The target was a small metal-binding protein from unclassified Deltaproteobacteria: MRKIFFLMTAFSLLILSAQPLWARCAPLIREGRELLGKTQASKADQDKAKGLLEEAQKNLDAGDHGSGVKNANAALDLLKKK

The starting nanobody, numbered sequentially rather than by an antibody scheme, was: QVQLQESGGGLVQAGGSLRLSCAASGNTSSIKYYGWYRQAPGKEREFVAGIGRKKTDYADSVKGRFTISRDNAKNTVYLQMNSLKPEDTAVYYCAALAKGEVDLYWGQGTQVTVSS

Predicted starting complex, target first:
């Protein structure tokens, strides 16, 4: 077996390095909204994630892209856990 | 809804310059960000330059050579490309992000070809 694990890590970092923060934020919010329709997370976690995605949208619209990425990732973490 | 139309592409010799334009129409008052992306044959579409209300951003490969600007009265964004290299050859796409949205609007693309 060749080193498949090693290759995935290197490619992911290289691909993302040239993106502006607003371009990173918007796709994360889109992913979170898509997951809300099909996640197996608890209702409580879904409600929290929805609130975080709403805040991320406000951050994106206001130009606070660092906060937007942080809030969108937190929402994704809730929607992807069991 | 937002429509984007690029213009200004063409053939230029290495070391030359081109200026791309992107005219926006439709609900343009909602647009928060414009960007230029490019795609060379066999490669993924990559970010070139972006402009929001206060900030501009550039890919490292074009810093110092390309300048993005916008004219809000004309709903137009520009990409001034100087010191062009054969590696800049690609289809250049204008993109826009509207307030409250997370999907980019895209233009149809304009071909830029830099001959050596």
């Amino acid at each position: 077996m060749r080193k498949i694990f090693f290759l995935m890590t290197a490619f992911s970092l290289l691909i993302l390095s040239a993106q502006p923060l607003w371009a990173r934020c918007a796709p994360l919010i889109r992913e979170g909204r898509e997951l809300l329709g099909k996640t197996q997370a608890s209702k409580a976690d879904q409600d929290k994630a929805k609130g975080l995605l709403e805040e991320a949208q406000k951050n994106l619209d206001a130009g606070d892209h660092g906060s937007g990425v942080k809030n969108a990732n937190a929402a994704l973490d809730l929607l992807k856990k069991k | 809804q937002v429509q984007l139309q690029e213009s200004g592409g063409g053939l230029v010799q290495a070391g030359g310059s081109l200026r791309l334009s992107c005219a926006a129409s439709g609900n343009t008052s909602s647009i928060k960000y414009y960007g230029w992306y490019r795609q060379a044959p066999g490669k993924e579409r990559e970010f070139v330059a972006g402009i929001g209300r206060k900030k501009t951003d550039y890919a490292d490969s074009v810093k110092g050579r390309f300048t993005i600007s916008r004219d809000n009265a004309k709903n137009t964004v520009y990409l001034q490309m100087n010191s062009l290299k054969p590696e800049d050859t690609a289809v250049y796409y204008c993109a826009a992000l509207a307030k409250g949205e997370v999907d980019l609007y895209w233009g149809q693309g304009t071909q830029v070809t830099v001959s050596s």

All structures and binding effects described here were computed, not measured.

The first trial changed binder Arg53 to His, at a CDR2 position with no stable hold on the target. For this variant, binding was expected to be on par with that of the starting design, which remained the baseline. Histidine found no lasting partner either, which probably explains the indifference.

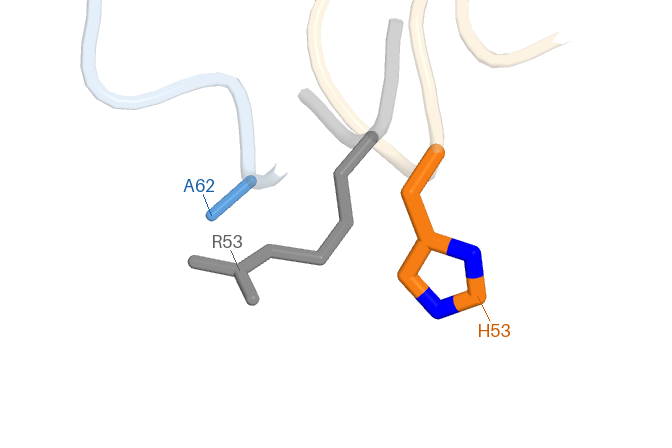
Arg53 to His is shown near target Ala62, with the old side chain in gray, the new one in orange and the target in blue. The close-ups each come from a single predicted structure, whose polar contacts are dashed; the text follows the consensus of the predictions, so the two can differ.

The second trial combined Tyr34 to Arg, Arg53 to Tyr and Leu97 to Met. Tyr34 had grazed target Trp22, Arg53 had been free, and Leu97 in CDR3 had rested against target Trp22 and Leu60. Together, the mutations pushed predicted binding downward and were dropped. No reliable binding pose emerged. Disturbing the hydrophobic contacts around Trp22 was a plausible cause, but no single mutation could be blamed.

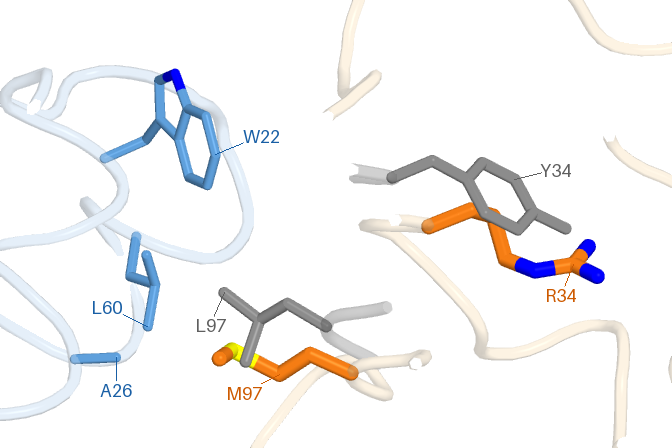
Leu97 to Met and Tyr34 to Arg are shown with target Trp22, Ala26 and Leu60.

Next came Lys32 to Arg in CDR1, where the lysine had hydrogen-bonded to the backbone of target Asp61. The mutation seemed to leave modelled affinity higher, and it entered the baseline. Arginine only brushed Asp61, but the backbone of binder Glu101 gained a hydrogen bond to target Gln57. The benefit may therefore have been indirect, arising from how CDR3 settled.

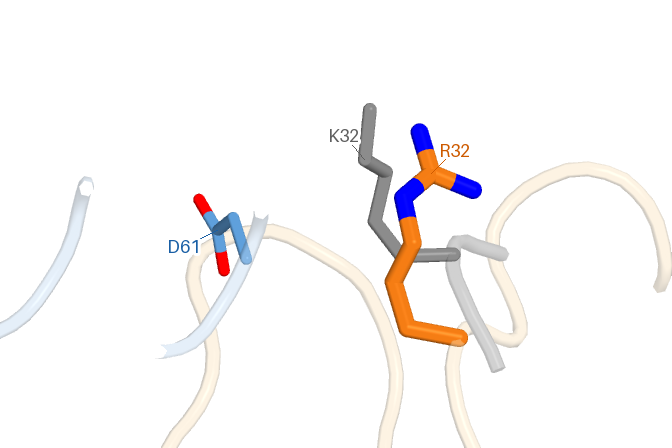
Lys32 to Arg is shown beside target Asp61.

The fourth trial changed Lys55 to Glu, reversing the charge of a CDR2 residue with no consistent target contact. With this mutation, the predicted complex strengthened, and Glu55 was kept. Its glancing contact with target His65 hardly explained the gain, though easing the run of positive charge at binder positions 53 to 55 may have helped.

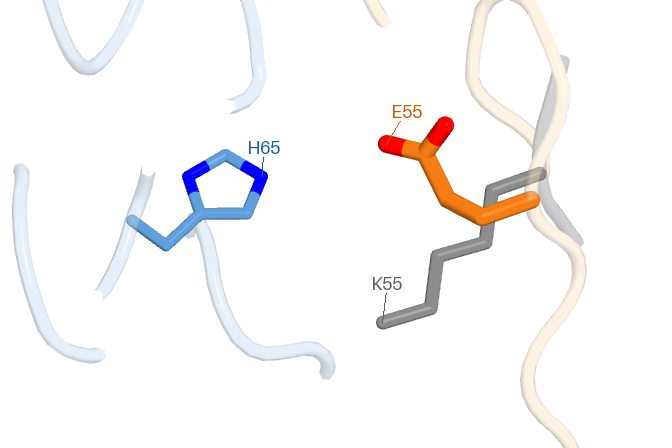
Lys55 to Glu is shown beside target His65.

Leu104 to Ala then shortened a CDR3 side chain that lay against target Trp22. Binding was expected to match the baseline's, so the mutation was not adopted. Alanine still reached Trp22, suggesting that the extra bulk of leucine added little.

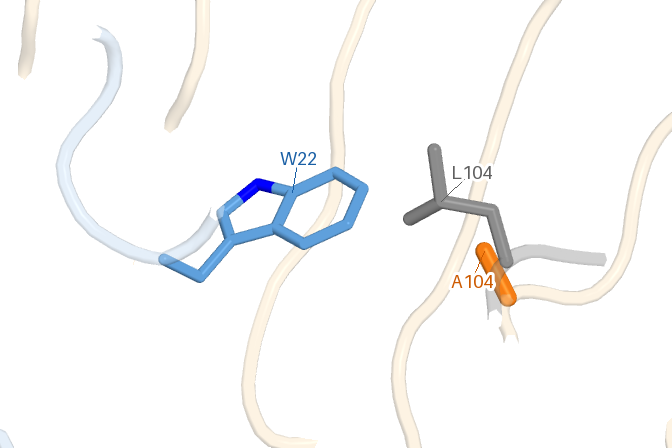
Leu104 to Ala is shown with target Trp22.

The sixth trial paired Tyr33 to Pro with Asp57 to Gly. Binder Tyr33 had nestled against target Trp22, Leu60 and His65, hydrogen-bonding to His65 and the backbones of Leu60 and Gly63. Binder Asp57 had skimmed target Pro20 and Leu21. The pair pushed computed binding sharply downward and was discarded. The nanobody shifted, both new residues only grazed Trp22, and binder Leu97 and Leu104 lost their hold on that ring, although binder Phe47 gained packing there and Glu55 against His65. Proline offers neither an aromatic ring nor a hydroxyl, a likely cost, but glycine's flexibility may also have contributed.

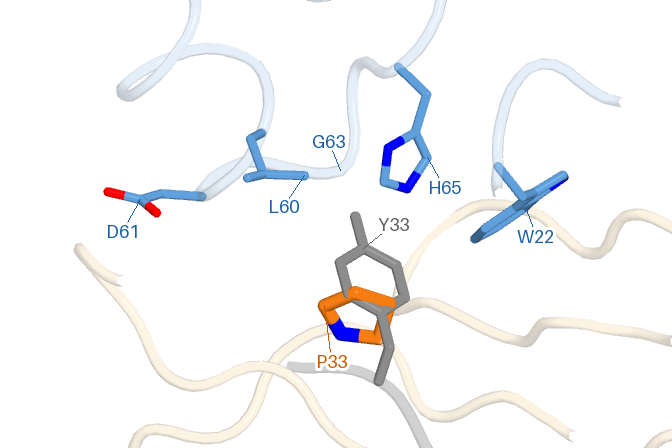
Tyr33 to Pro is shown among target Trp22, Leu60, Asp61, Gly63 and His65.

Arg32 to Phe and Leu97 to Phe were tried together, replacing a light touch on target Asp61 and packing against target Trp22 and Leu60, respectively. They appeared to leave predicted affinity far lower, and the baseline stood. The variant could not be placed with confidence. A rigid ring may have crowded the leucine's site, but the two effects were not separated.

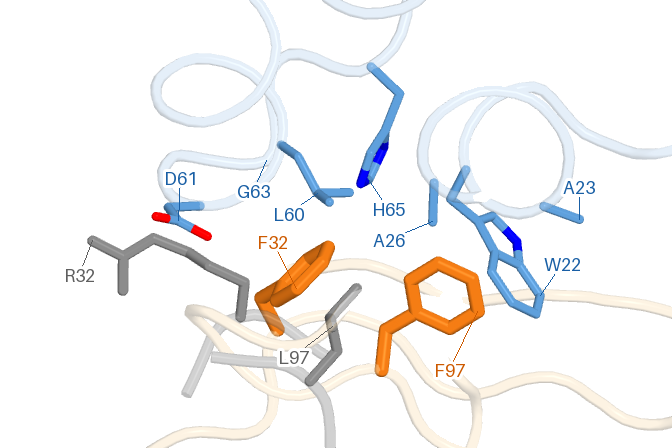
Leu97 to Phe and Arg32 to Phe are shown with target residues including Trp22, Leu60 and Asp61.

The eighth trial changed Thr56 to Ile, at a CDR2 position lacking a regular target partner. The modelled complex stayed about as strong as before, and threonine was retained. Isoleucine also failed to engage, so its added hydrophobic surface apparently had nothing to cover.

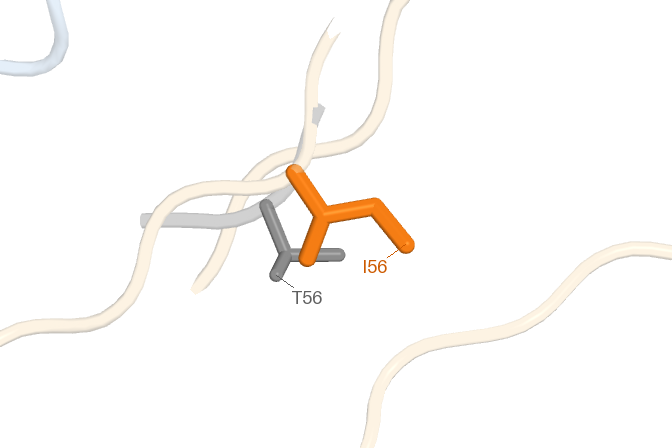
Thr56 to Ile is shown with no target residue close enough to draw.

The ninth trial joined Tyr33 to Phe with Val102 to Thr. Tyr33 had supplied packing and hydrogen bonds around target Leu60 and His65, while Val102 had leaned on the target's helical residues Ala26, Ile29 and Arg30. Binding was expected to be weaker than the baseline's, and neither was kept. Phe33 preserved the ring packing but lost the hydrogen bonds. Thr102 retained a backbone hydrogen bond to Arg30 but no longer packed against it. Either removing a well-partnered hydroxyl or adding one to a nonpolar patch could have caused the loss.

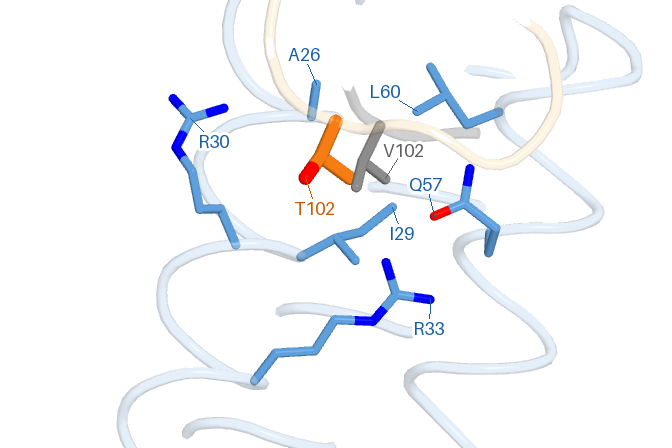
Val102 to Thr is shown with target residues including Ala26, Ile29 and Arg30.

Leu97 to His altered only the binder residue lying against target Trp22 and Leu60. It drove predicted binding steeply downward, so leucine stayed. There was no trustworthy pose to inspect, but this trial isolated position 97 as sensitive. A flat, polar ring probably suited those hydrophobic neighbours poorly.

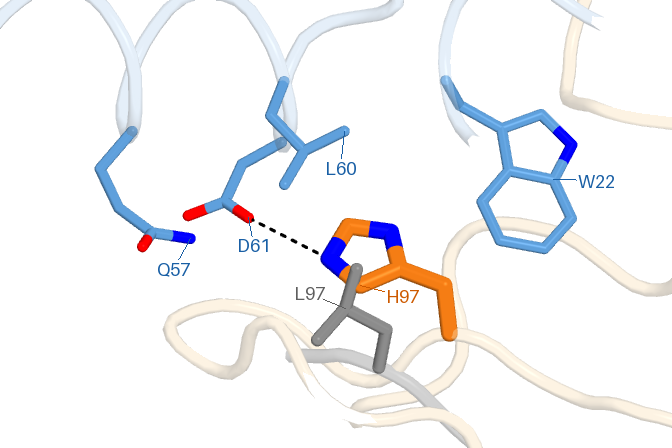
Leu97 to His is shown with target Trp22, Gln57, Leu60 and Asp61.

The eleventh trial changed Glu101 to Tyr, where the binder's backbone had hydrogen-bonded to target Gln57. This seemed to leave computed affinity lower, and it was set aside. That bond survived, but binder Tyr33 lost its bond to the backbone of target Gly63, hinting that a change in CDR3 could unsettle CDR1.

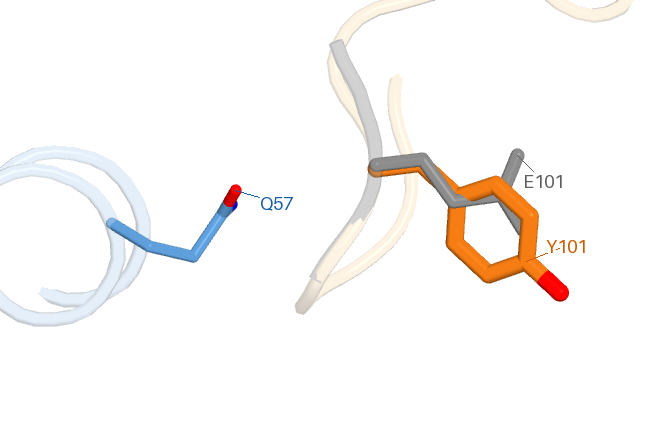
Glu101 to Tyr is shown beside target Gln57.

The twelfth trial combined Tyr33 to Phe, Glu101 to Asn and Asp103 to Ala. Tyr33 had hydrogen-bonded to target Leu60, Gly63 and His65, Glu101 to target Gln57, and Asp103 had formed a salt bridge with target Arg30. Owing to these mutations, the predicted complex weakened greatly, and none was retained. No dependable pose was found. Removing both the tyrosine hydroxyl and the bridging charge plausibly cost too much polar anchoring, though each mutation's share was unknown.

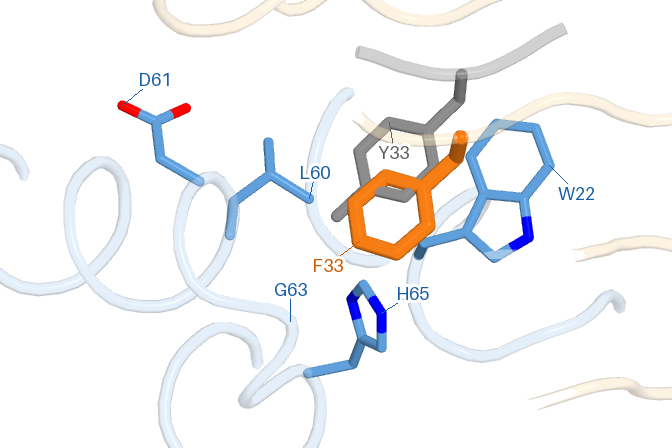
Tyr33 to Phe is shown among target Trp22, Leu60, Asp61, Gly63 and His65.

Asp57 to Asn was then paired with Leu104 to Ala. The aspartate had lightly touched target Pro20 and Leu21, and the leucine had rested on target Trp22. Binding was expected to be stronger than the baseline's, and both were carried forward. Asn57 hydrogen-bonded to the backbones of target Ser17 and Gln19 and packed against Leu21, while Ala104 kept the Trp22 contact. Binder Tyr33 and Tyr37 also gained packing against Leu21 and Pro20, respectively. Because Leu104 to Ala alone had been neutral, Asn57 was the likely source of the gain: its amide can donate hydrogen bonds to backbone carbonyls, which a charged aspartate cannot.

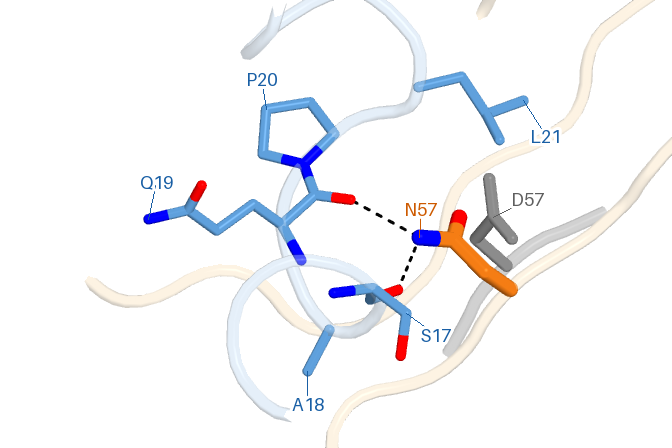
Asp57 to Asn is shown along the target loop from Ser17 through Leu21.

The fourteenth trial introduced Gly52 to Arg, Lys99 to Tyr and Val102 to Arg. On the target, Gly52 had brushed Leu21, Lys99 had lain against Asp61, and Val102 had covered Ala26, Ile29 and Arg30. The trio sent modelled binding far downward and was discarded. Without a credible pose the cause stayed uncertain, though long, charged arginines may not have fitted where small residues had sat.

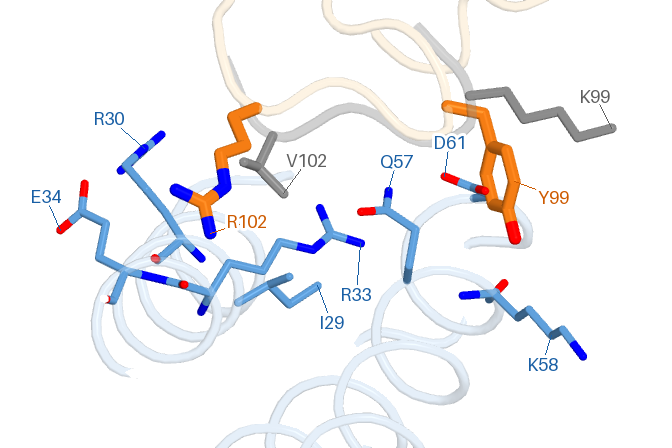
Val102 to Arg and Lys99 to Tyr are laid onto the earlier design's pose, near target residues including Ile29, Arg30 and Asp61.

Next came Arg53 to Lys, Ala59 to Thr and Ala98 to Leu. By then Arg53 had acquired a hydrogen bond to the backbone of target Ala62, while Ala59 grazed target Ala18 and Ala98 grazed target Asp61. The set appeared to leave predicted affinity higher and became the baseline. Lys53 had no firm contact, Thr59 skimmed target Ser17 and Ala18, and Leu98 still only brushed Asp61. These contacts did not explain the gain or single out a mutation.

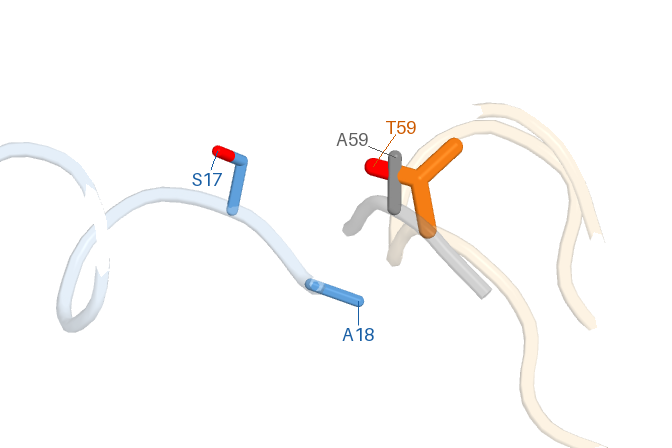
Ala59 to Thr is shown beside target Ser17 and Ala18.

The sixteenth trial made two reversions, Asn57 to Asp and Thr59 to Ala. Asn57 had held the backbone of target Gln19 and packed against Leu21, while Thr59 had lightly met target Ser17 and Ala18. With both reverted, the computed complex weakened greatly, so the baseline stood. Asp57 lay against target Pro20 without the hydrogen bond, and Ala59 lost contact. Binder Tyr33, Tyr37 and Phe47 also lost packing against target Leu21, Pro20 and Ala18, respectively. This supported a role for Asn57 in securing the loop, although Thr59 may have shared it.

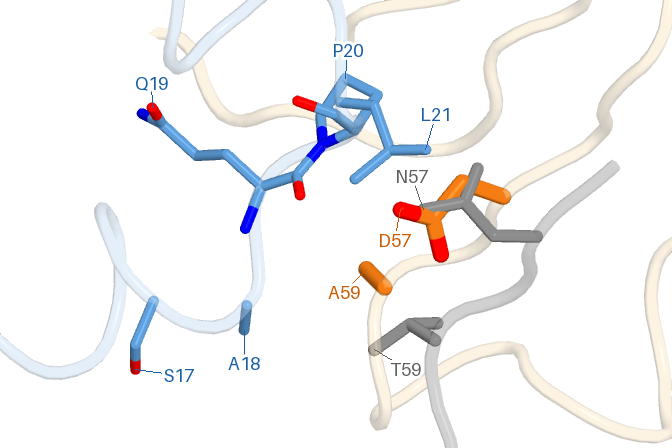
Asn57 to Asp and Thr59 to Ala are shown along target Ser17 through Leu21.

The best design came from the fifteenth trial and was predicted to bind far better than the starting nanobody, with a confidently modelled interface. It carried Lys32 to Arg, Arg53 to Lys, Lys55 to Glu, Asp57 to Asn, Ala59 to Thr, Ala98 to Leu and Leu104 to Ala.

Its sequence was: QVQLQESGGGLVQAGGSLRLSCAASGNTSSIRYYGWYRQAPGKEREFVAGIGKKETNYTDSVKGRFTISRDNAKNTVYLQMNSLKPEDTAVYYCAALLKGEVDAYWGQGTQVTVSS

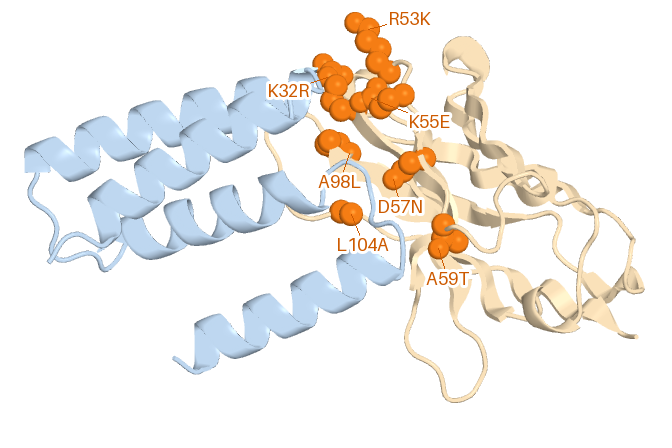
The whole final complex is shown with the target in pale blue, the binder in pale orange and the side chains that differ from the start as orange spheres.

Overall, the predictions favored a hydrophobic centre around target Trp22 and Leu60, supplied by an aliphatic leucine at binder position 97 and a tyrosine at 33 offering both a ring and a hydroxyl. Against the target helix bearing Arg30, the best designs kept a compact, nonpolar Val102 and an acidic Asp103. Along the target loop from Ser17 through Leu21, they favored a neutral hydrogen-bond donor, Asn57, supported by the framework aromatics Tyr37 and Phe47. Binder Arg32 and Glu55 each improved predicted binding, while positions 53, 56 and 104 tolerated the single changes tried. The predictions argued against histidine at 97 and tyrosine at 101 and, on the less direct evidence of combined mutations, against other replacements of Leu97, removing the Tyr33 hydroxyl or the Asp103 charge, restoring aspartate at 57, and placing arginine at 34, 52 or 102.